Side-chain requirements for a nanobody against diaminobutyrate--2-oxoglutarate aminotransferase

A tryptophan on a helix is the most distinctive residue of this site on diaminobutyrate--2-oxoglutarate aminotransferase, from a Gammaproteobacteria bacterium. Near it lie a loop and a second helix bearing small, hydrophobic and charged side chains. The binder is a 120-residue nanobody, numbered sequentially along its chain. Structures, and every verdict on whether a mutation helps, harms or leaves binding alone, come from computation rather than measurement.

Target sequence: MLVTSGLTADDIVACFDQLFSQRFNVRLRGGGEEPLFRPAREGEMAEIQFRADYPASALHEVAHWCLAGRKRHRYEDFGYWYIPHRTAEEQNRFEAVEIKPQALEWIFADAAGVPFRVSSDDVCQLPNARFSARVAEAKVLLEQQLPNRAQQFFNELKAQRQQKAMGLKACEQLRFGPPNAMSLNKQDKEGRP

Starting nanobody: QVQLQESGGGLVQPGGSLRLSCAASGSISEFLALGWYRQAPGKQREQVATILPSGRTFYADSVKGRFTISRDNAKNTVYLQMNSLKPEDTAVYYCNARGVSSSGYVVDSWGQGTQVTVSS

Here is the predicted structure of the unmutated complex.
């Protein structure tokens, strides 16, 4: 079994733009300090902006986009991401709106080979066990029947990951002969040596 | 990181039954999901059954009604009861546990697999 690196942010951008840019007049771009959806303007595509060059941020924003209705695509959305010390009620609302997007991000992360972390958006705090369990349950439920755009993106991520793995295998064959590569399964960014 | 060891595989005739066990080196009560996957030659690994902390279970369509996942937290063991086996069920079966690392990342633990072969 060949162990491969996950998709980069550039790979994820390419997957998204190939599938959706012409059909939905939208593009995915990194380099921002904060995530932002910018609606289409005269002569400009709508833009999903993710933080820096982080693959996880790109997948997170695409997950939100896949779940959003047409009305939300018409205006910028910063939400309450800028409330650093939420009350318990504000935290409950954050969790309620983030369960499905994070579950979908997790599904995308699995396909792309990107490490996934359940996020509370509280700077000093790991997500509580209840929220993590709800995201895990939502993930299994969403896998049973993905929304249409999410299914297309999931399939493209898997295909690009396989193509990337085949390219690396071909390169190894040119340099080192056919791989018998049982020992290469340690290319995990976070939890594996 | 928990170590997982599968057992109970083997050769069985169509229509037969097997019970797979997955012994964990530590507590299984804290994992976000426990499950069984399988991989036939030339195919991708596919989900077979999952059990959540709530006790809720999920199955691939191809095994619904024939397979049952369960767990025994006191023995740190996950089971897969497989009834009415078909040649199509021939595969290496893997146990999986999905946990959270100390840094908050989801981490999968996998067993080494146990072969199930259904043939006359």
């Amino acid at each position: 079994m060949l162990v491969t690196s996950g998709l980069t942010a550039d790979d994820i951008v390419a997957c998204f733009d190939q599938l959706f840019s012409q059909r939905f007049n939208v593009r995915l771009r990194g380099g921002g300090e904060e995530p932002l959806f910018r609606p289409a303007r005269e002569g400009e595509m709508a833009e999903i902006q993710f933080r820096a060059d982080y693959p996880a941020s790109a997948l997170h924003e695409v997950a939100h986009w896949c779940l959003a209705g047409r009305k939300r695509h018409r205006y910028e959305d910063f939400g309450y991401w800028y409330i650093p010390h939420r009350t318990a009620e504000e935290q409950n609302r954050f969790e309620a709106v983030e369960i499905k997007p994070q579950a979908l991000e997790w599904i995308f992360a699995d396909a792309a080979g990107v490490p996934f972390r359940v996020s509370s958006d509280d700077v000093c705090q790991l997500p509580n066990a209840r929220f993590s369990a709800r995201v895990a349950e939502a993930k299994v439920l969403l896998e049973q029947q993905l929304p249409n755009r999410a299914q297309q993106f999931f399939n493209e991520l898997k295909a690009q990951r396989q193509q990337k793995a085949m390219g690396l295998k071909a390169c190894e064959q040119l340099r080192f002969g056919p791989p018998n590569a049982m020992s290469l399964n340690k290319q995990d960014k976070e939890g594996r040596p | 990181q928990v170590q997982l060891q599968e057992s109970g595989g083997g050769l069985v005739q169509p229509g037969g039954s097997l019970r797979l066990s997955c012994a964990a080196s530590g507590s299984i009560s804290e994992f976000l999901a426990l499950g069984w996957y399988r991989q036939a030659p030339g195919k991708q690994r596919e989900q077979v059954a999952t059990i959540l902390p709530s006790g809720r279970t999920f199955y691939a369509d191809s095994v619904k009604g024939r397979f049952t996942i369960s767990r025994d937290n006191a023995k740190n063991t996950v089971y897969l009861q497989m009834n009415s086996l078909k040649p199509e069920d021939t595969a290496v079966y893997y146990c999986n546990a999905r946990g959270v690392s100390s840094s908050g990342y989801v981490v999968d633990s996998w067993g080494q697999g146990t072969q199930v072969t259904v043939s006359s």

In the starting model, binder L32 in CDR1 rests against target S132 and A136. In CDR2, L52 and R56 meet target E137, while F58 covers target V140 and L141. In CDR3, R98 pairs with target D110, Y105 lies along target P115, F116 and R117, and V106 touches target W106 and F116. Each design mutates the incumbent, the best nanobody so far, and is compared with it.

Design 1. L32Y is predicted to weaken binding greatly. The CDR1 leucine sits against target S132 and A136, whereas the tyrosine variant yields no reliable pose. Such small residues let a partner come close to the helix, which may leave too little room for an aromatic ring. L32 stays.

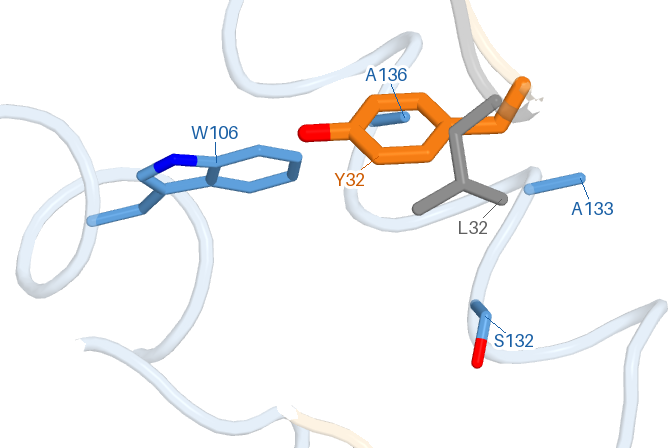
L32Y overlaid on the earlier pose, with the old side chain gray, the new one orange and target W106, S132, A133 and A136 blue. Only one of the repeated predictions is pictured each time, with dashes for its possible hydrogen bonds; only those that persist from model to model count as bonds in the text.

Design 2. Y105W/D108W, both in CDR3, is far inferior by the score. Y105 lies along target P115, F116 and R117, while D108 has no consistent partner. With two bulky indoles added and a negative charge removed, the nanobody cannot be placed with confidence. Neither mutation can be blamed individually, and neither is kept.

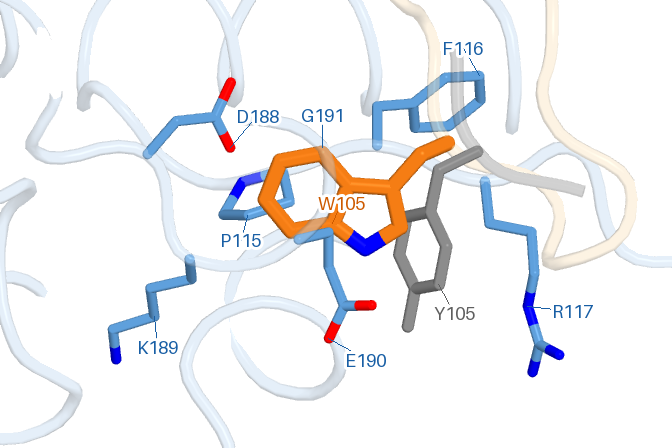
Y105W overlaid on the earlier pose, near target P115, F116 and R117.

Design 3. V100L is predicted to strengthen binding. The CDR3 valine makes no lasting contact, but the longer leucine just reaches target V118 and S132. Binder G104 also gains a backbone-to-backbone hydrogen bond with target V118, so the benefit may come from better seating of the loop as much as from leucine's light contact. This design becomes the incumbent.

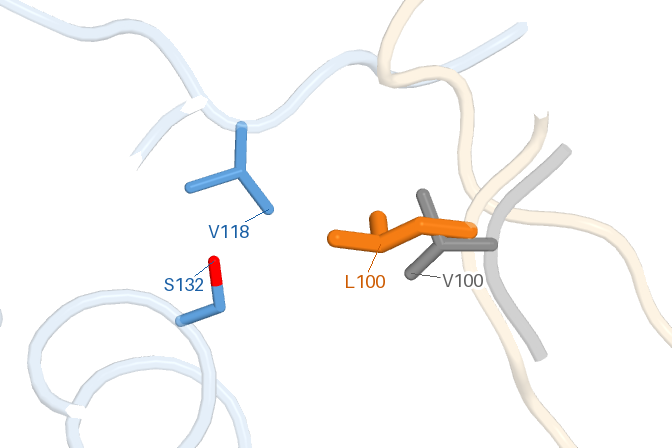
V100L beside target V118 and S132.

Design 4. R56K leaves the score essentially unchanged. Lysine preserves the salt bridge from CDR2 to target E137 and also packs against that glutamate. Either long, positively charged side chain appears to serve here, and the incumbent keeps R56.

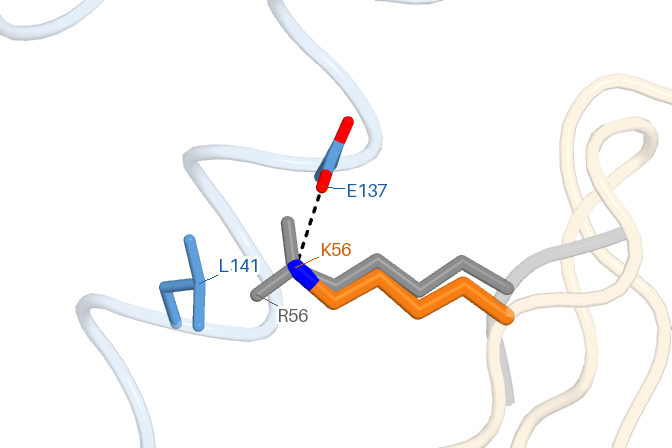
R56K with target E137 and L141.

Design 5. R56G/S101I is inferior by the score. Glycine gives up the salt bridge to target E137, and isoleucine in CDR3 loses the faint contact of S101 with target L126. A hydrogen bond from framework Q44 to target K158 also disappears. The missing charge pair is a plausible cause, though the mutations are not separated. Both are dropped.

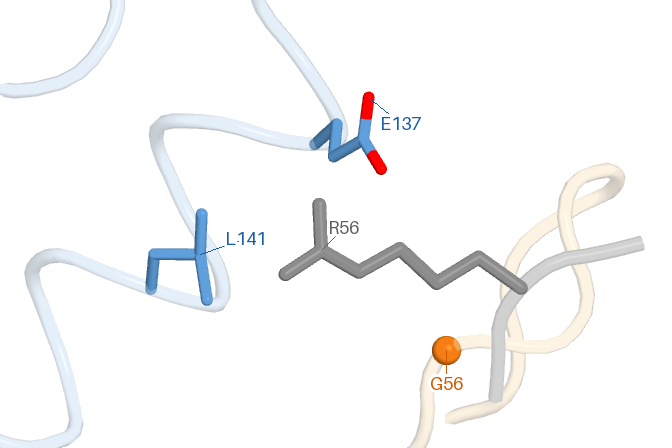
R56G with target E137 and L141.

Design 6. G104Q/Y105W is predicted to bind about as well as the incumbent, which is retained. Q104 keeps the backbone hydrogen bond to target V118 and adds contact with target P127. W105 covers the same target residues as tyrosine, P115, F116 and R117. Tryptophan can therefore fit here, which casts suspicion on D108W in design 2, although the backgrounds differ.

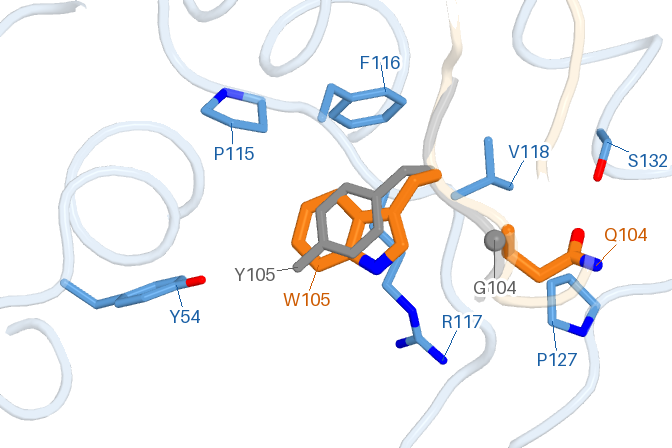
G104Q/Y105W with target P115, F116, R117, V118 and P127.

Design 7. For L32D/Y105L, the prediction is much weaker binding. In the incumbent, L32 contacts target S132 and Y105 spans target P115 to R117; the variant has no dependable pose. A carboxylate pressed against the helix would probably lose water without finding a positive partner, but the loss of the tyrosine ring could also contribute. The pair is discarded.

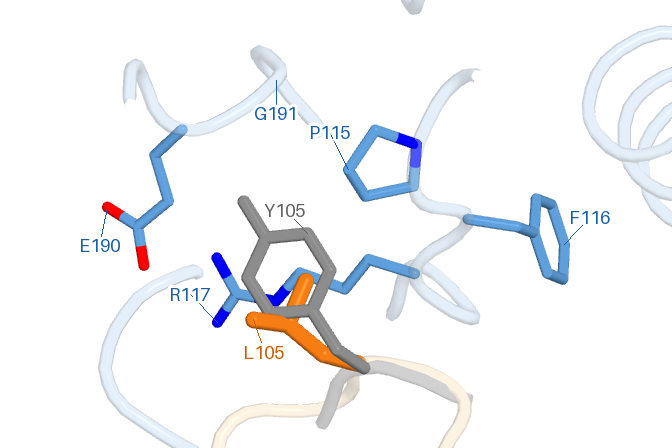
Y105L overlaid on the earlier pose, beside target P115, F116 and R117.

Design 8. G99S/V106I is far inferior by the score. Binder V106 packs against target W106 and F116 and forms a backbone hydrogen bond with the latter, while G99 has no regular contact. No trustworthy complex emerges for the variant. Serine might restrict a CDR3 conformation that needs glycine, or isoleucine might crowd the interface; this pair cannot distinguish the two. Neither is adopted.

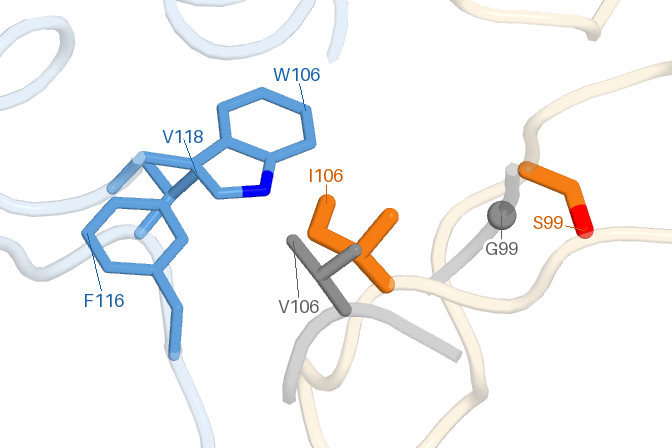
G99S/V106I with target W106, F116 and V118.

Design 9. S101R is predicted to weaken binding sharply. The CDR3 serine only grazes target L126, and arginine finds no stable partner. So small a change in contacts does not explain so large a loss. S101 remains.

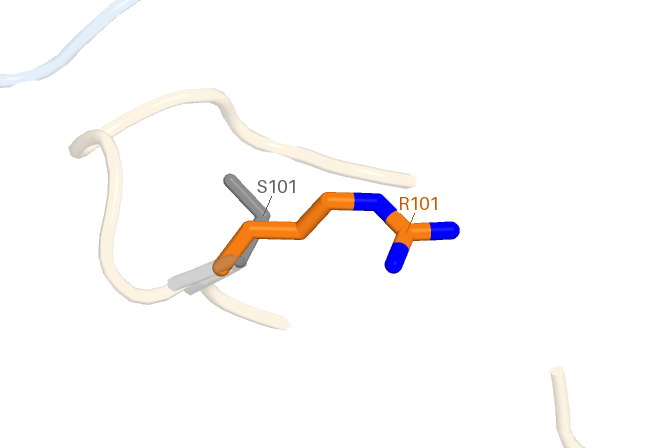
S101R, with no target residue close enough to be drawn.

Design 10. L32F/Y59M ranks as far inferior by the score and is set aside. L32 contacts target S132, and Y59 in CDR2 brushes target Q144, but the variant gives no credible pose. The result echoes L32Y and suggests again that a ring fits poorly at position 32, although Y59M may share responsibility.

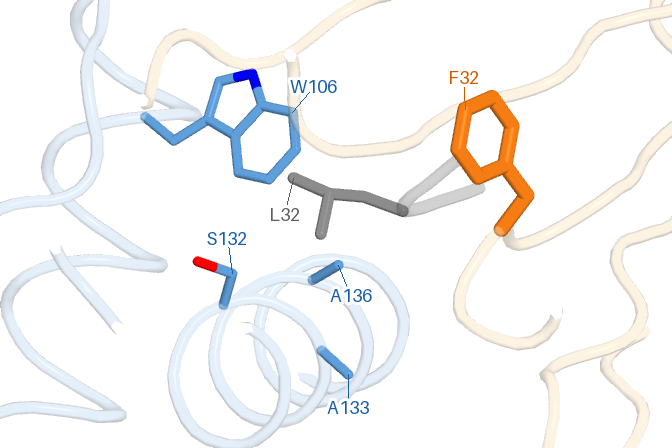
L32F with target W106, S132, A133 and A136.

Design 11. L52F/R98Y is superior by the score and becomes the incumbent. In CDR2, phenylalanine retains leucine's contact with target E137 and extends to target V140. In CDR3, R98 has a salt bridge to target D110 but also lies near the like charge of target K139. Tyrosine gives up that bridge, packs against target W106 and K139, and hydrogen-bonds to the lysine, plausibly turning repulsion into attraction. The pose shifts: binder L32 gains contact with target A136, T50 meets target V140, and Q47 hydrogen-bonds to target Q144, while Q44 loses its bond to target K158. The credit belongs to the pair.

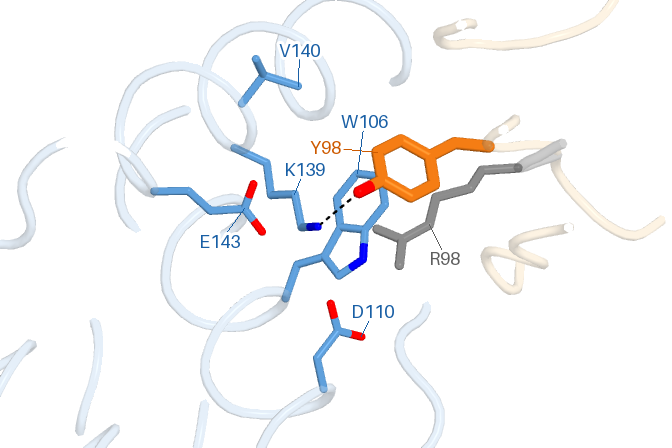
R98Y with target W106, D110, K139, V140 and E143.

Design 12. S102R/S103G/D108T, all in CDR3, is predicted to strengthen binding. R102 skims target L126 as serine does, G103 keeps the backbone hydrogen bond to target R117, and position 108 still has no steady partner. These contacts do not account for the gain; loop flexibility or a more positive net charge may matter. All three mutations enter the incumbent.

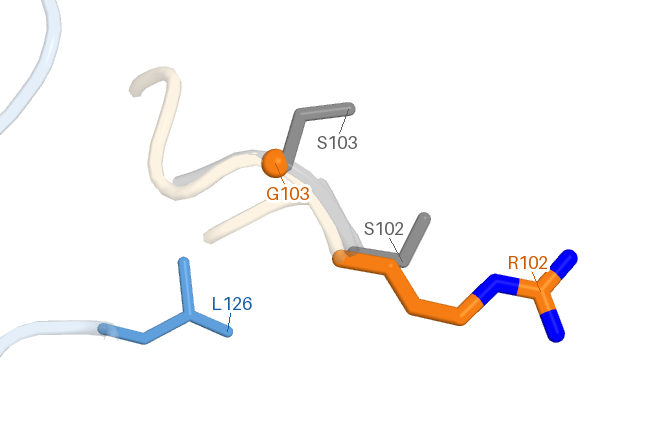
S102R/S103G near target L126.

Design 13. V106E is far inferior by the score. Glutamate keeps valine's contacts with target W106 and F116, including the backbone bond, and adds a hydrogen bond to target S132. Binder Q47 gains one to the backbone of target V140, but G104 loses its bond to target V118. The new bonds probably cannot repay that loss and the cost of placing a charge among aromatic rings. V106 stays.

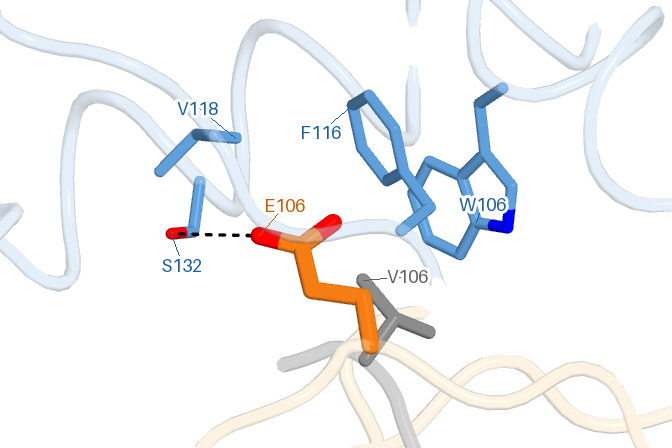
V106E with target W106, F116, V118 and S132.

Design 14. With V106F, binding is predicted to weaken. The ring preserves valine's contacts and also reaches target V118 and S132, while binder L32 gains target A133. Yet the backbone bond from binder G104 to target V118 is lost again. A side chain much longer than valine may push CDR3 away from the target loop, outweighing the extra packing. The incumbent stands.

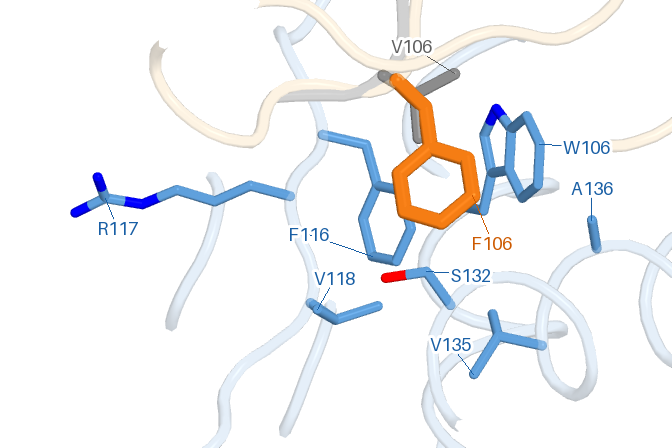
V106F with target W106, F116, V118 and S132.

Design 15. S101G/Y105L/V106I is about level with the incumbent by the score and does not replace it. Position 101 has no steady contact before or after. L105 keeps target R117 but loses P115 and F116, whereas I106 adds target V118 to valine's contacts. Binder L32 gains target A133, L100 packs against target S132, and R102 forms a backbone hydrogen bond with target R117. Isoleucine is tolerated in this setting, pointing tentatively to G99S as the problem in design 8.

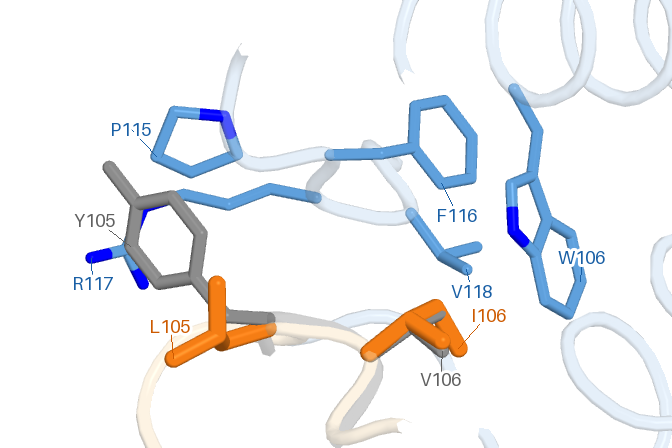
Y105L/V106I with target W106, P115, F116, R117 and V118.

Design 16. L32Q/T50W/T108F is predicted to weaken binding severely. L32 rests on target S132 and A136, T50 in CDR2 touches target V140, and T108 has no regular partner; the variant cannot be positioned reliably. A polar amide at 32 and an indole at 50 could each disturb close packing on the helix, and an effect of F108 is not excluded. None is kept.

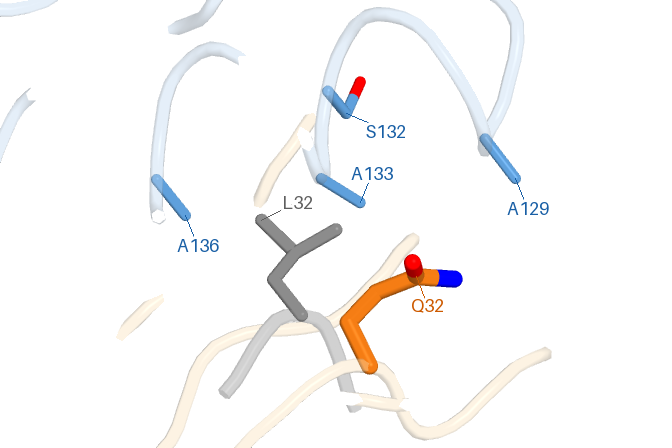
L32Q with target A129, S132, A133 and A136.

Design 17. Y105L alone makes little difference to predicted binding, so Y105 is retained. Leucine contacts only target R117, giving up P115 and F116, while binder R102 gains a backbone hydrogen bond to target R117 that may compensate. The ring appears dispensable in this background, making L32D the likelier cause of the loss in design 7.

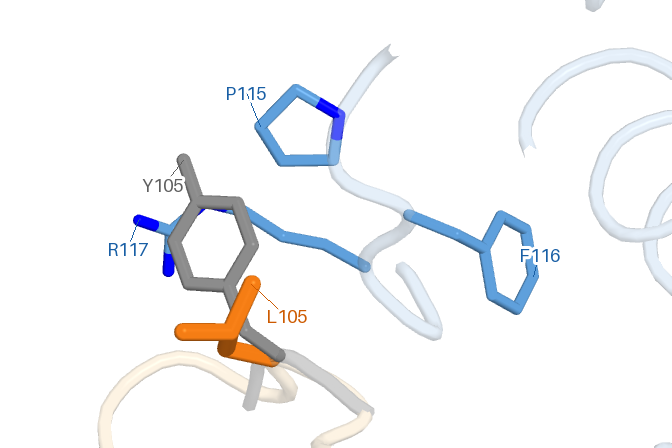
Y105L with target P115, F116 and R117.

Design 12 is the best overall, carrying L52F/R98Y/V100L/S102R/S103G/D108T. It is far superior to the starting nanobody by the score, and its interface is predicted with confidence.

Final nanobody: QVQLQESGGGLVQPGGSLRLSCAASGSISEFLALGWYRQAPGKQREQVATIFPSGRTFYADSVKGRFTISRDNAKNTVYLQMNSLKPEDTAVYYCNAYGLSRGGYVVTSWGQGTQVTVSS

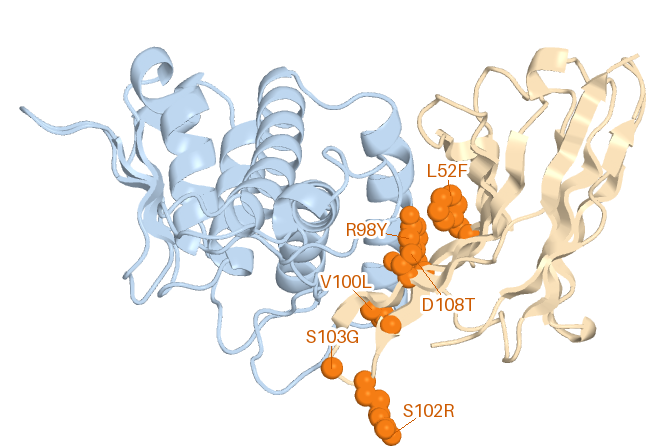
The final complex, with the target pale blue, the binder pale orange and the side chains that differ from the start shown as orange spheres.

The predictions favor a CDR3 that lies backbone to backbone with the target loop, with hydrogen bonds from binder 103, 104 and 106 to target R117, V118 and F116, respectively. Binder 106 suits a compact hydrophobic side chain, valine or probably isoleucine, against target W106 and F116. Leucine is preferred to valine at 100. Position 105 is more permissive, accepting tyrosine, leucine and, in one combination, tryptophan.

Along the target helix, the models favor leucine at binder 32 against target S132 and A136, and arginine or lysine at 56 opposite target E137. They also favor, as a pair, phenylalanine at 52 over target V140 and tyrosine at 98 against target W106 and K139. Binder T50 and F58 complete the cover of target V140, and framework Q47 and R45 reach target Q144 and G191. R102, G103 and T108 are favored as a group, for reasons the contacts leave open.

The predictions argue against glutamate or phenylalanine at binder 106, arginine at 101 and tyrosine at 32. Other aromatic or polar residues at 32, glycine at 56, serine at 99 and large rings at 50 or 108 also look unfavorable, though these appear only in combinations. Added contacts are not expected to help when they come at the expense of the backbone pairing with the target loop.